Replacements in a nanobody designed against an actinomycete thioesterase

The target was a thioesterase from Actinomycetes, possibly one domain of it: MHIRTVTPKPAARVHLIGFPGAGGSQTHFRRWDSALGPWIRLSVVDPWSLYFAAQAAEVDSLPDLASLLLPELAVSDSRFVLAGHSFGALLAYETARQLDEGRHGDRLAGLVAMAQRAPTTPAPERISHLGDDRLLRFLRDMGGTPEEVFAEPELLDLLLGRLRDEIRLSERYRDTRAEPLDRPLRVYFGDQDSGIAPIEARKWTKSVTGDHVLRTFPGGHFFPFDDFQVVSALLEDTLTKEPLHDIQN

The starting binder was a nanobody (VHH) of 123 residues: QVQLVETGGGLVQAGGSLRLSCAASGSIEDILEMGWFRQAPGKEREFVATIFLNLDITYYADSVKGRFTISRDNGKNMVYLQMHSLKPEDTAIYYCAADDDYFIFKAEDWLYWGQGTQVTVSS

The predicted pose of the binder on its target:
């Protein structure tokens, strides 16, 4: 199982799925759960389970990585909102595309892309082939990694191995599909995230042409998780709007 | 769902030893990390030790390094905390915790908790 439900919610009508960024953890998206009511179930993609499965299957592309998630989505009757942060935004996008291209596309209710370039643009820099010192600097600059990891070489080596693989898959990913995805889109970014420019946010609308919101929040690369501003905006803009659920029957 | 049950708490004199056990049951096949926390009266729950399952890597709070050892049974269903050279300041309720992620050090980030077992170290 690569998708982990935070709290069982038997009355949930919407399934929100968080996709962590490169080197990230489930704990960032889990923080959103206390801001969500009984109608919205939160699950998070387990980056370690996915990483180990990708290693065993010798995954060499972001589309192949996304394909590992499809079986879990195919057995669910839920309507999905996929929310990705950083690397997870590209993975969420590719997962959404594969879901839409299959017979379960009607379950995709929306896509939320946070702190990431549009899938049709190239990566701004390729670092996955560089030494551990460069990747360590990237990891420290992003934030969000517990200091205890940096103090223990075995923990750090484990995380850098996953980080390198995730960055490599991201760097090689550029969506070339001609047809846009026709679903609601939210593109969120931090006003102090130096790697993301507003022009990059607008490029997302070439790939996803549904109802869209482009919005800046205070903060850096981890702005979605410092407080509840982002999840509250998402509730207001997407998660409580019709027609996510048919209430007439 | 994962259920955790701690045993082995009790009263011990300073300098003594005690061994805590945590039995895990339920959907345990996906658990990646198990650990111990403690809470002294009037204080916040604090990290003690963790074991990264499948890797057998351990990590300890500075206050217990060299005195406590975390270990596990051959599976994911038993975790132990061997405590030596106990001090009065080790007096606390000790909690077992489990999670399906790695690198969990803050109490608020753990998914599954036991009910706790009291350890009292008399001077």
């Amino acid at each position: 199982m690569h998708i982990r439900t935070v709290t069982p919610k038997p009355a949930a009508r919407v399934h929100l799925i968080g996709f962590p960024g490169a080197g990230g953890s489930q704990t960032h998206f889990r923080r959103w759960d206390s801001a969500l009511g009984p109608w919205i179930r939160l699950s998070v993609v387990d980056p370690w389970s996915l990483y180990f499965a990708a290693q065993a299957a010798e995954v060499d592309s972001l589309p192949d990585l996304a394909s590992l998630l499809l079986p879990e989505l195919a057995v669910s009757d839920s309507r999905f909102v996929l929310a990705g942060h950083s690397f997870g935004a590209l993975l969420a996008y590719e997962t959404a595309r594969q879901l839409d291209e299959g017979r379960h596309g009607d379950r995709l209710a929306g896509l939320v892309a946070m702190a990431q370039r549009a899938p049709t643009t190239p990566a701004p820099e390729r670092i996955s082939h560089l030494g551990d010192d460069r990747l360590l600097r990237f990891l420290r600059d992003m934030g969000g990694t517990p200091e205890e990891v940096f103090a223990e070489p075995e923990l750090l080596d484990l995380l850098l191995g996953r980080l390198r693989d995730e960055i490599r898959l991201s760097e090689r990913y550029r969506d070339t599909r001609a047809e846009p995805l026709d679903r609601p889109l939210r593109v969120y970014f931090g006003d102090q995230d130096s790697g993301i420019a507003p022009i990059e946010a607008r490029k997302w609308t070439k790939s996803v042409t549904g109802d869209h919101v482009l919005r800046t929040f205070p903060g850096g690369h981890f702005f979605p998780f410092d407080d509840f501003q982002v999840v509250s905006a998402l509730l207001e803009d997407t998660l409580t709007k019709e027609p996510l659920h048919d209430i007439q029957n | 769902q994962v259920q955790l049950v701690e045993t082995g708490g009790g009263l011990v004199q300073a300098g003594g030893s005690l061994r805590l056990s945590c039995a895990a049951s339920g959907s345990i096949e996906d658990i990646l990390e198990m650990g111990w926390f403690r809470q002294a009266p009037g204080k916040e729950r604090e990290f003690v030790a963790t074991i990264f399952l499948n890797l057998d890597i351990t990590y300890y709070a500075d206050s217990v390094k060299g005195r406590f050892t975390i270990s596990r049974d051959n599976g994911k269903n038993m975790v132990y905390l061997q405590m030596h050279s106990l001090k009065p300041e080790d007096t606390a309720i000790y909690y077992c915790a489990a999670d399906d992620d790695y690198f969990i050090f803050k109490a608020e980030d753990w998914l599954y908790w036991g009910q706790g077992t009291q350890v009292t170290v008399s001077s």

The site had a polar side, with target Arg4, Gln26, Thr27 and Arg30, and a hydrophobic side, with target Trp48, Phe52, Val149, Leu155, Leu158 and Leu159, bordered by glutamates. The nanobody's CDR3 spanned both, while CDR1 reached Arg4 and CDR2 lay around Leu155. Numbering is sequential along each chain and follows no antibody scheme. All structures were predicted, and effects on binding were computed from them rather than measured.

The first step was Phe103Leu in CDR3, where the phenylalanine lay against target Trp48, Val149, Leu155, Leu158 and Leu159. In silico, the variant's affinity was on par with that of the starting design, which remained the current lead. Leucine reached all of these but Leu158, which binder Leu55 picked up, and binder Phe105 gained target Leu155. A fairly large hydrophobic side chain apparently sufficed, perhaps with help from its neighbours.

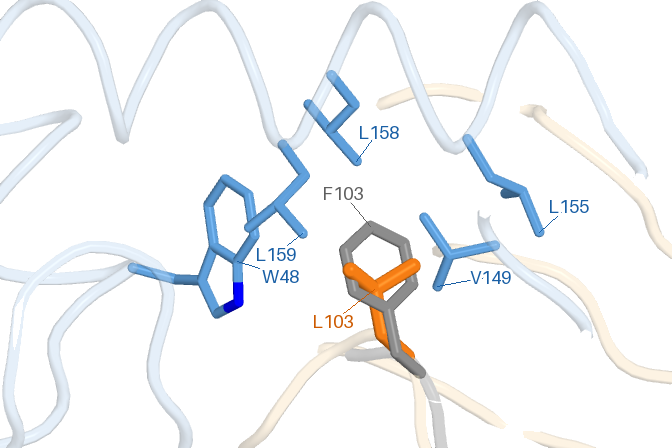
Phe103Leu, with the old side chain in gray, the new one in orange, and target Trp48, Val149, Leu155, Leu158 and Leu159 in blue. Only one of the repeated predictions is pictured each time, with dashes for its possible hydrogen bonds; the discussion ignores those that don't recur across predictions.

Next came Ile57Leu in CDR2, where the isoleucine touched target Glu154 and Leu155. The modelled interaction gained strength, and this variant became the current lead. Leu57 kept only Glu154, while binder Leu55 met target Leu158. The different branching may have let the loop settle better, although that same Leu55 contact had brought no gain with Phe103Leu.

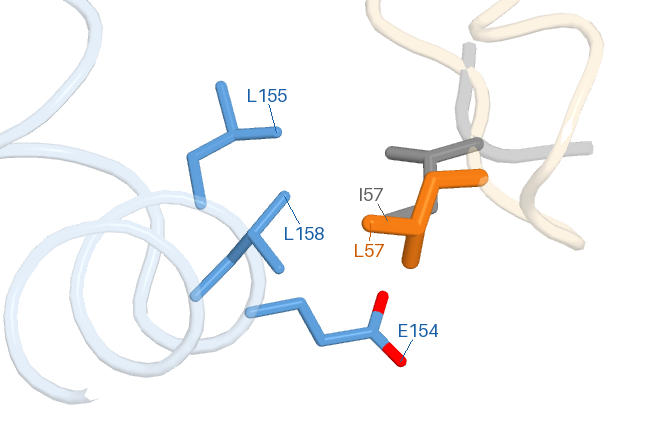
Ile57Leu beside target Glu154, Leu155 and Leu158.

Asp30Gln replaced a CDR1 aspartate that formed a salt bridge with target Arg4. Predicted recognition of the target was intact, and the current lead stayed as it was. Glutamine still rested against Arg4 and made a hydrogen bond to it, which plausibly compensated for the lost charge pair.

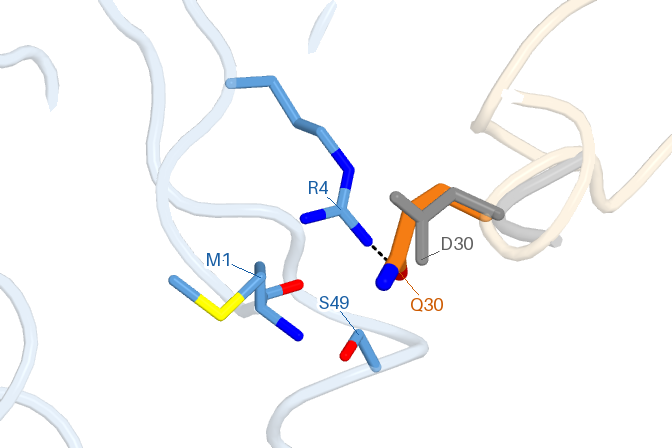
Asp30Gln with target Met1, Arg4 and Ser49.

Ile104Leu changed a CDR3 residue that only grazed target Thr27. Introducing it left the computed affinity about the same, and it was not carried forward. Leucine was just as marginal a contact, so the shape of this side chain probably mattered little.

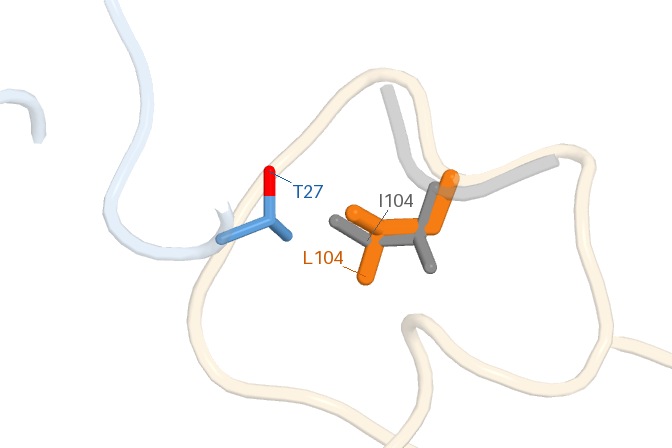
Ile104Leu near target Thr27.

Phe103Val replaced the ring that sat among target Trp48, Val149, Leu155, Leu158 and Leu159. The variant was expected to bind far more weakly than the current lead and was dropped. No reliable complex emerged, so there were no new contacts to inspect. Valine is hydrophobic but short and branched near the backbone, and presumably could not reach as far into the patch as leucine had.

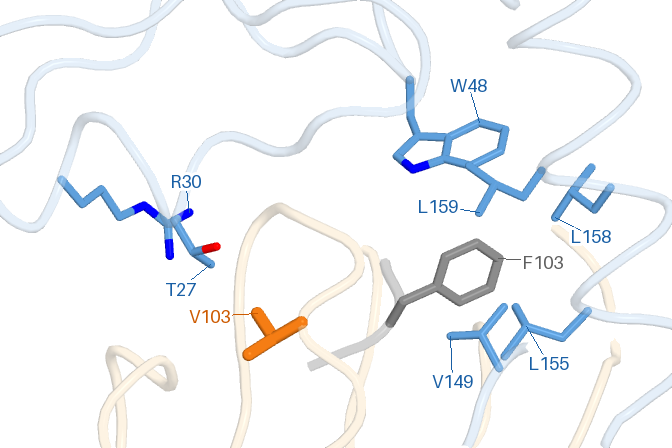
Phe103Val with target residues including Trp48, Val149, Leu155, Leu158 and Leu159.

Leu57Ala and Phe105Tyr came together, at a leucine touching target Glu154 and a CDR3 phenylalanine touching target Pro146 and Glu148. In silico, affinity declined steeply, and the pair was discarded. The binder could not be placed with confidence. Lost packing at 57 or a poorly accommodated hydroxyl at 105 could have been responsible, but neither was tested alone.

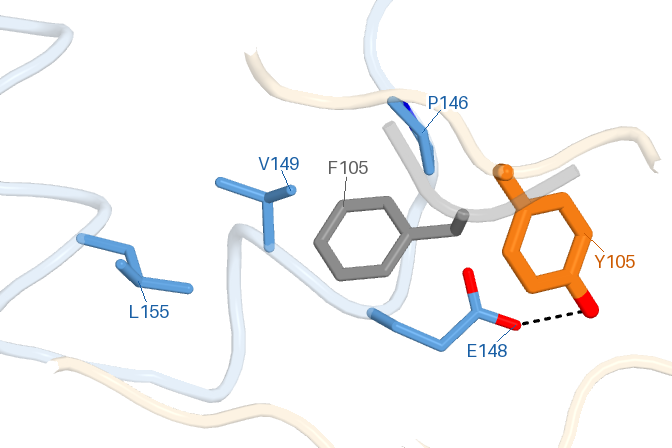
Phe105Tyr with target Pro146, Glu148, Val149 and Leu155.

Trp110Phe altered a CDR3 residue that had no consistent contact with the target. The predicted interaction strengthened, and the replacement joined Ile57Leu in the current lead. Phe110 also stayed off the target, but binder Phe105 now reached target Val149. The effect was probably indirect, with the smaller ring allowing CDR3 to shift.

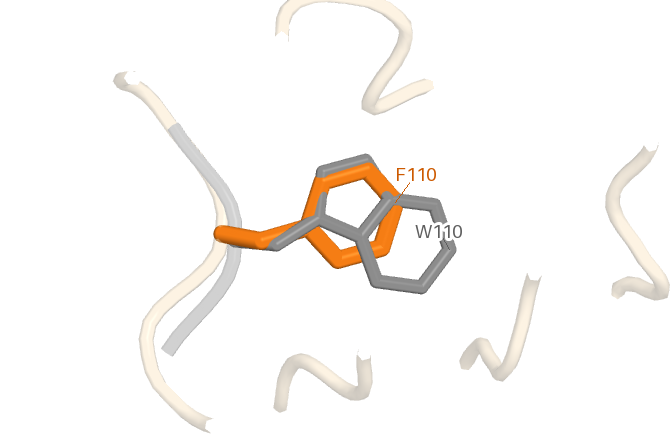
Trp110Phe, with no target residue close enough to be drawn.

Phe52Tyr added a hydroxyl to the binder's own Phe52, a CDR2 residue resting on target Leu155. Modelled recognition was poorer, so phenylalanine stayed. Tyrosine touched the same leucine, so the contacts did not explain the loss. One possibility is the cost of putting a polar group in nonpolar surroundings.

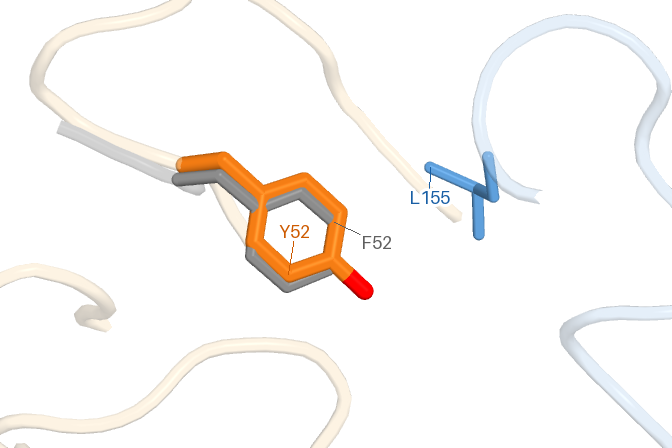
Binder Phe52Tyr beside target Leu155.

Phe103Asn put an amide in place of the ring, which in the current lead touched target Trp48, Val149 and Leu155. This lowered the predicted affinity greatly and was not kept. No dependable binding pose was found. Asparagine is both smaller and polar, which likely made it a poor partner for these nonpolar side chains.

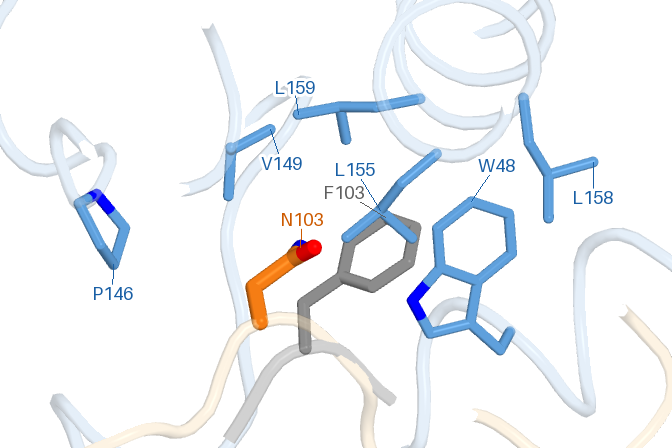
Phe103Asn with target Trp48, Pro146, Val149, Leu155, Leu158 and Leu159.

The next step combined Leu55Val and Phe103Gly. Leu55 in CDR2 lay against target Phe52 and Leu158, and Phe103 against target Trp48, Val149 and Leu155. Far weaker binding was predicted, and both replacements were dropped. The binder's position on the target became uncertain. Losing the whole side chain at 103 would fit the valine and asparagine results, though Leu55Val may have contributed.

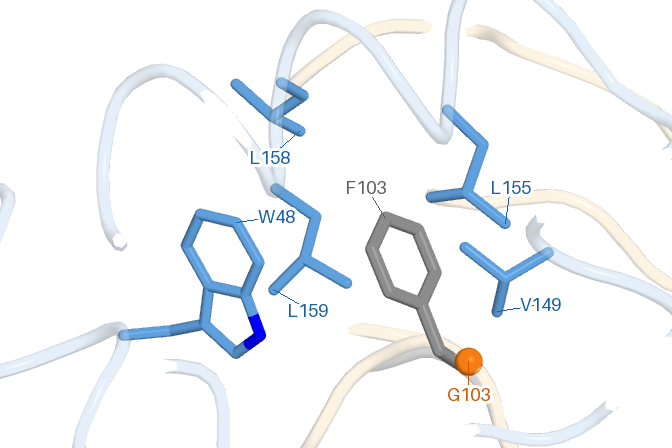
Phe103Gly with target Trp48, Val149, Leu155, Leu158 and Leu159.

Asn54Gly and Asp100Glu were also paired. Asn54 in CDR2 had no stable contact, whereas Asp100 in CDR3 formed salt bridges with target Arg4 and Arg30 and hydrogen bonds with Gln26. In silico, affinity improved, and both replacements entered the current lead. Gly54 made no stable contact either, and Glu100 kept only a backbone hydrogen bond to Gln26, so the contacts did not account for the gain. Glycine might have eased a turn in CDR2, but the credit could not be assigned to either replacement.

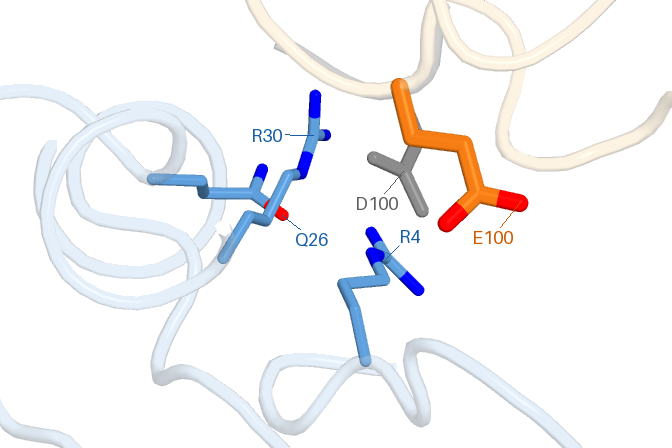
Asp100Glu with target Arg4, Gln26 and Arg30.

Phe52Val came with Asp101Ser. Binder Phe52 touched target Leu155, while Asp101 in CDR3 lay against target Ser25 and Gln26, hydrogen bonded to the Gln26 backbone and sat near the like charge of target Asp46. The modelled interaction lost much of its strength, and the pair was set aside. Val52 had no lasting contact, while Ser101 touched and hydrogen bonded to Gln26. Packing shifted elsewhere too: binder Leu55 traded target Leu158 for target Phe52, binder Tyr59 and Phe105 took over from Leu57 on target Leu155, and binder Asp30 no longer lay against Arg4. Any relief of charge repulsion seemed outweighed, though the two replacements could not be separated.

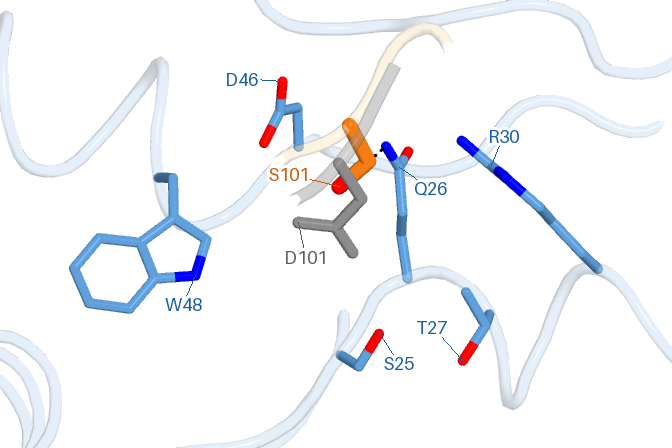
Asp101Ser with target Ser25, Gln26, Thr27, Arg30, Asp46 and Trp48.

Asp30Ile put a hydrophobic residue in place of the aspartate paired with target Arg4. Computed recognition was intact, and the current lead was unchanged. Isoleucine simply leaned on the arginine. Together with Asp30Gln, this suggested that the salt bridge added little, as is common for exposed charge pairs.

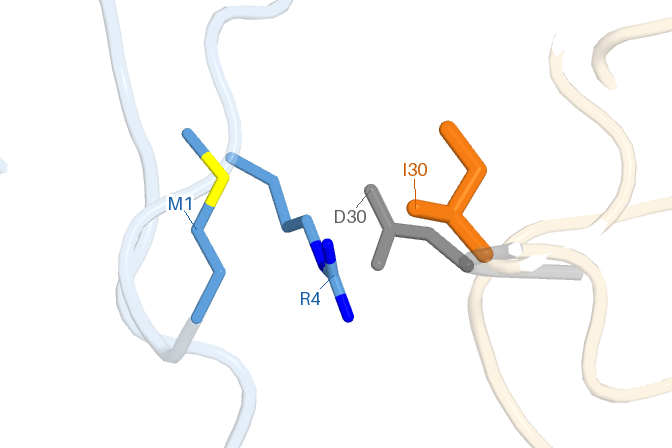
Asp30Ile with target Met1 and Arg4.

Leu111Asp placed a negative charge where a CDR3 leucine rested against target Arg30. Introducing it sharply lowered the predicted affinity, and leucine was retained. Both Asp111 and binder Glu100 formed salt bridges with Arg30, but binder Asp99 lost its own, and binder Asp109 left target Thr27, among other shifts. Another carboxylate probably disturbed an already acidic loop while removing nonpolar packing against the arginine.

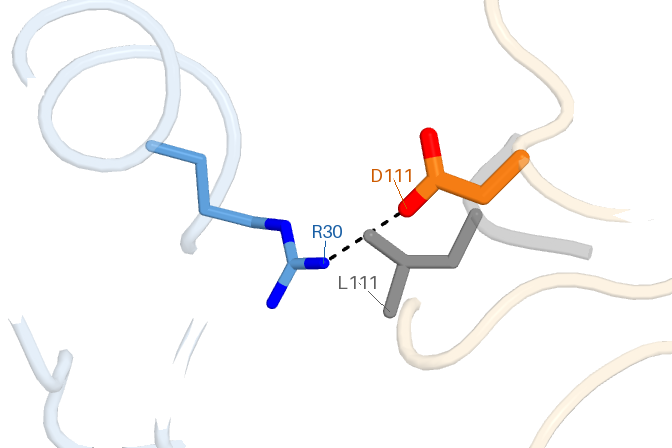
Leu111Asp beside target Arg30.

Glu100Leu and Phe105His changed a glutamate whose backbone hydrogen bonded to target Gln26 and a ring touching target Pro146, Glu148 and Val149. Much weaker binding was expected than for the current lead, and neither was kept. The prediction gave no trustworthy arrangement of the two chains. Leucine may have suited the polar side badly, or the more polar histidine may have packed less well, or both.

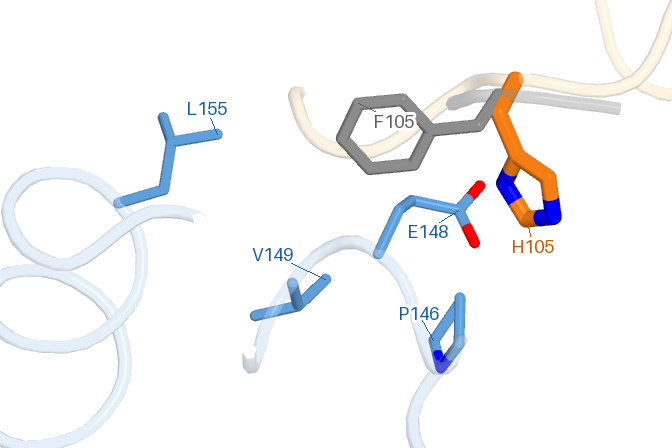
Phe105His with target Pro146, Glu148, Val149 and Leu155.

Glu29Ser removed a CDR1 charge that had no regular partner on the target. In silico, affinity was on par with the current lead, which kept its glutamate. Serine found no partner either, and although binder Tyr59 gained target Leu155, position 29 appeared peripheral.

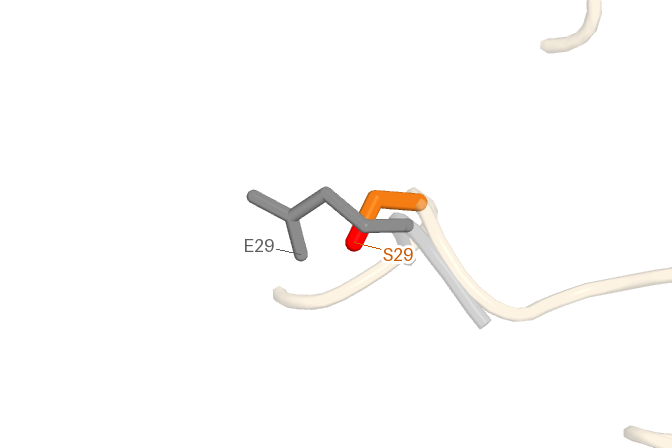
Glu29Ser, with no target residue near enough to be drawn.

The best design overall carried Asn54Gly, Ile57Leu, Asp100Glu and Trp110Phe. It was predicted to bind far better than the start, with a confidently modelled interface.

Its sequence was: QVQLVETGGGLVQAGGSLRLSCAASGSIEDILEMGWFRQAPGKEREFVATIFLGLDLTYYADSVKGRFTISRDNGKNMVYLQMHSLKPEDTAIYYCAADEDYFIFKAEDFLYWGQGTQVTVSS

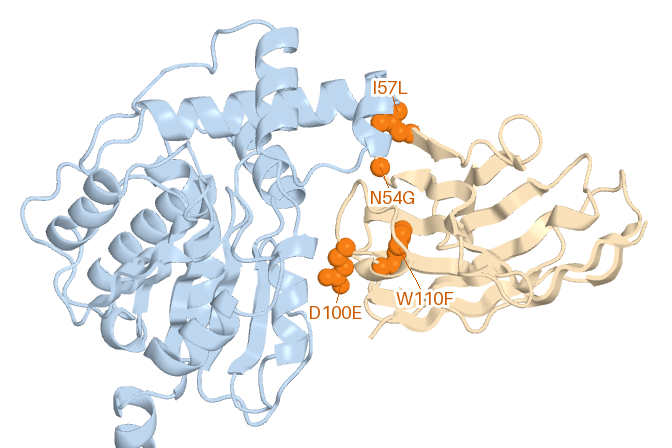
The whole final complex, with the target in pale blue, the binder in pale orange and the side chains that differ from the start as orange spheres.

For this target, the predictions favored a large hydrophobic residue at binder position 103, against target Trp48, Val149, Leu155 and Leu158. Phenylalanine or leucine served, while valine and asparagine did not. Around it, binder Tyr102 covered target Trp48 and Phe52, binder Phe105 covered target Pro146, Glu148 and Val149, and binder Phe52, Leu55 and Leu57 lay along the helix bearing target Leu155 and Leu158. Phenylalanine was preferred to tyrosine at 52. Smaller residues in that CDR2 group and more polar rings at 105 looked risky, although they were tried only in pairs.

On the polar side, the favored design held target Arg30 with binder Asp99 and Leu111, and hydrogen bonded to target Gln26 through binder Glu100 and Asp101. Binder position 30 tolerated acidic, polar and hydrophobic side chains, whereas an acid at 111 was disfavored despite its new salt bridge. The predicted gains came from modest replacements around the hydrophobic core that left its large side chains in place.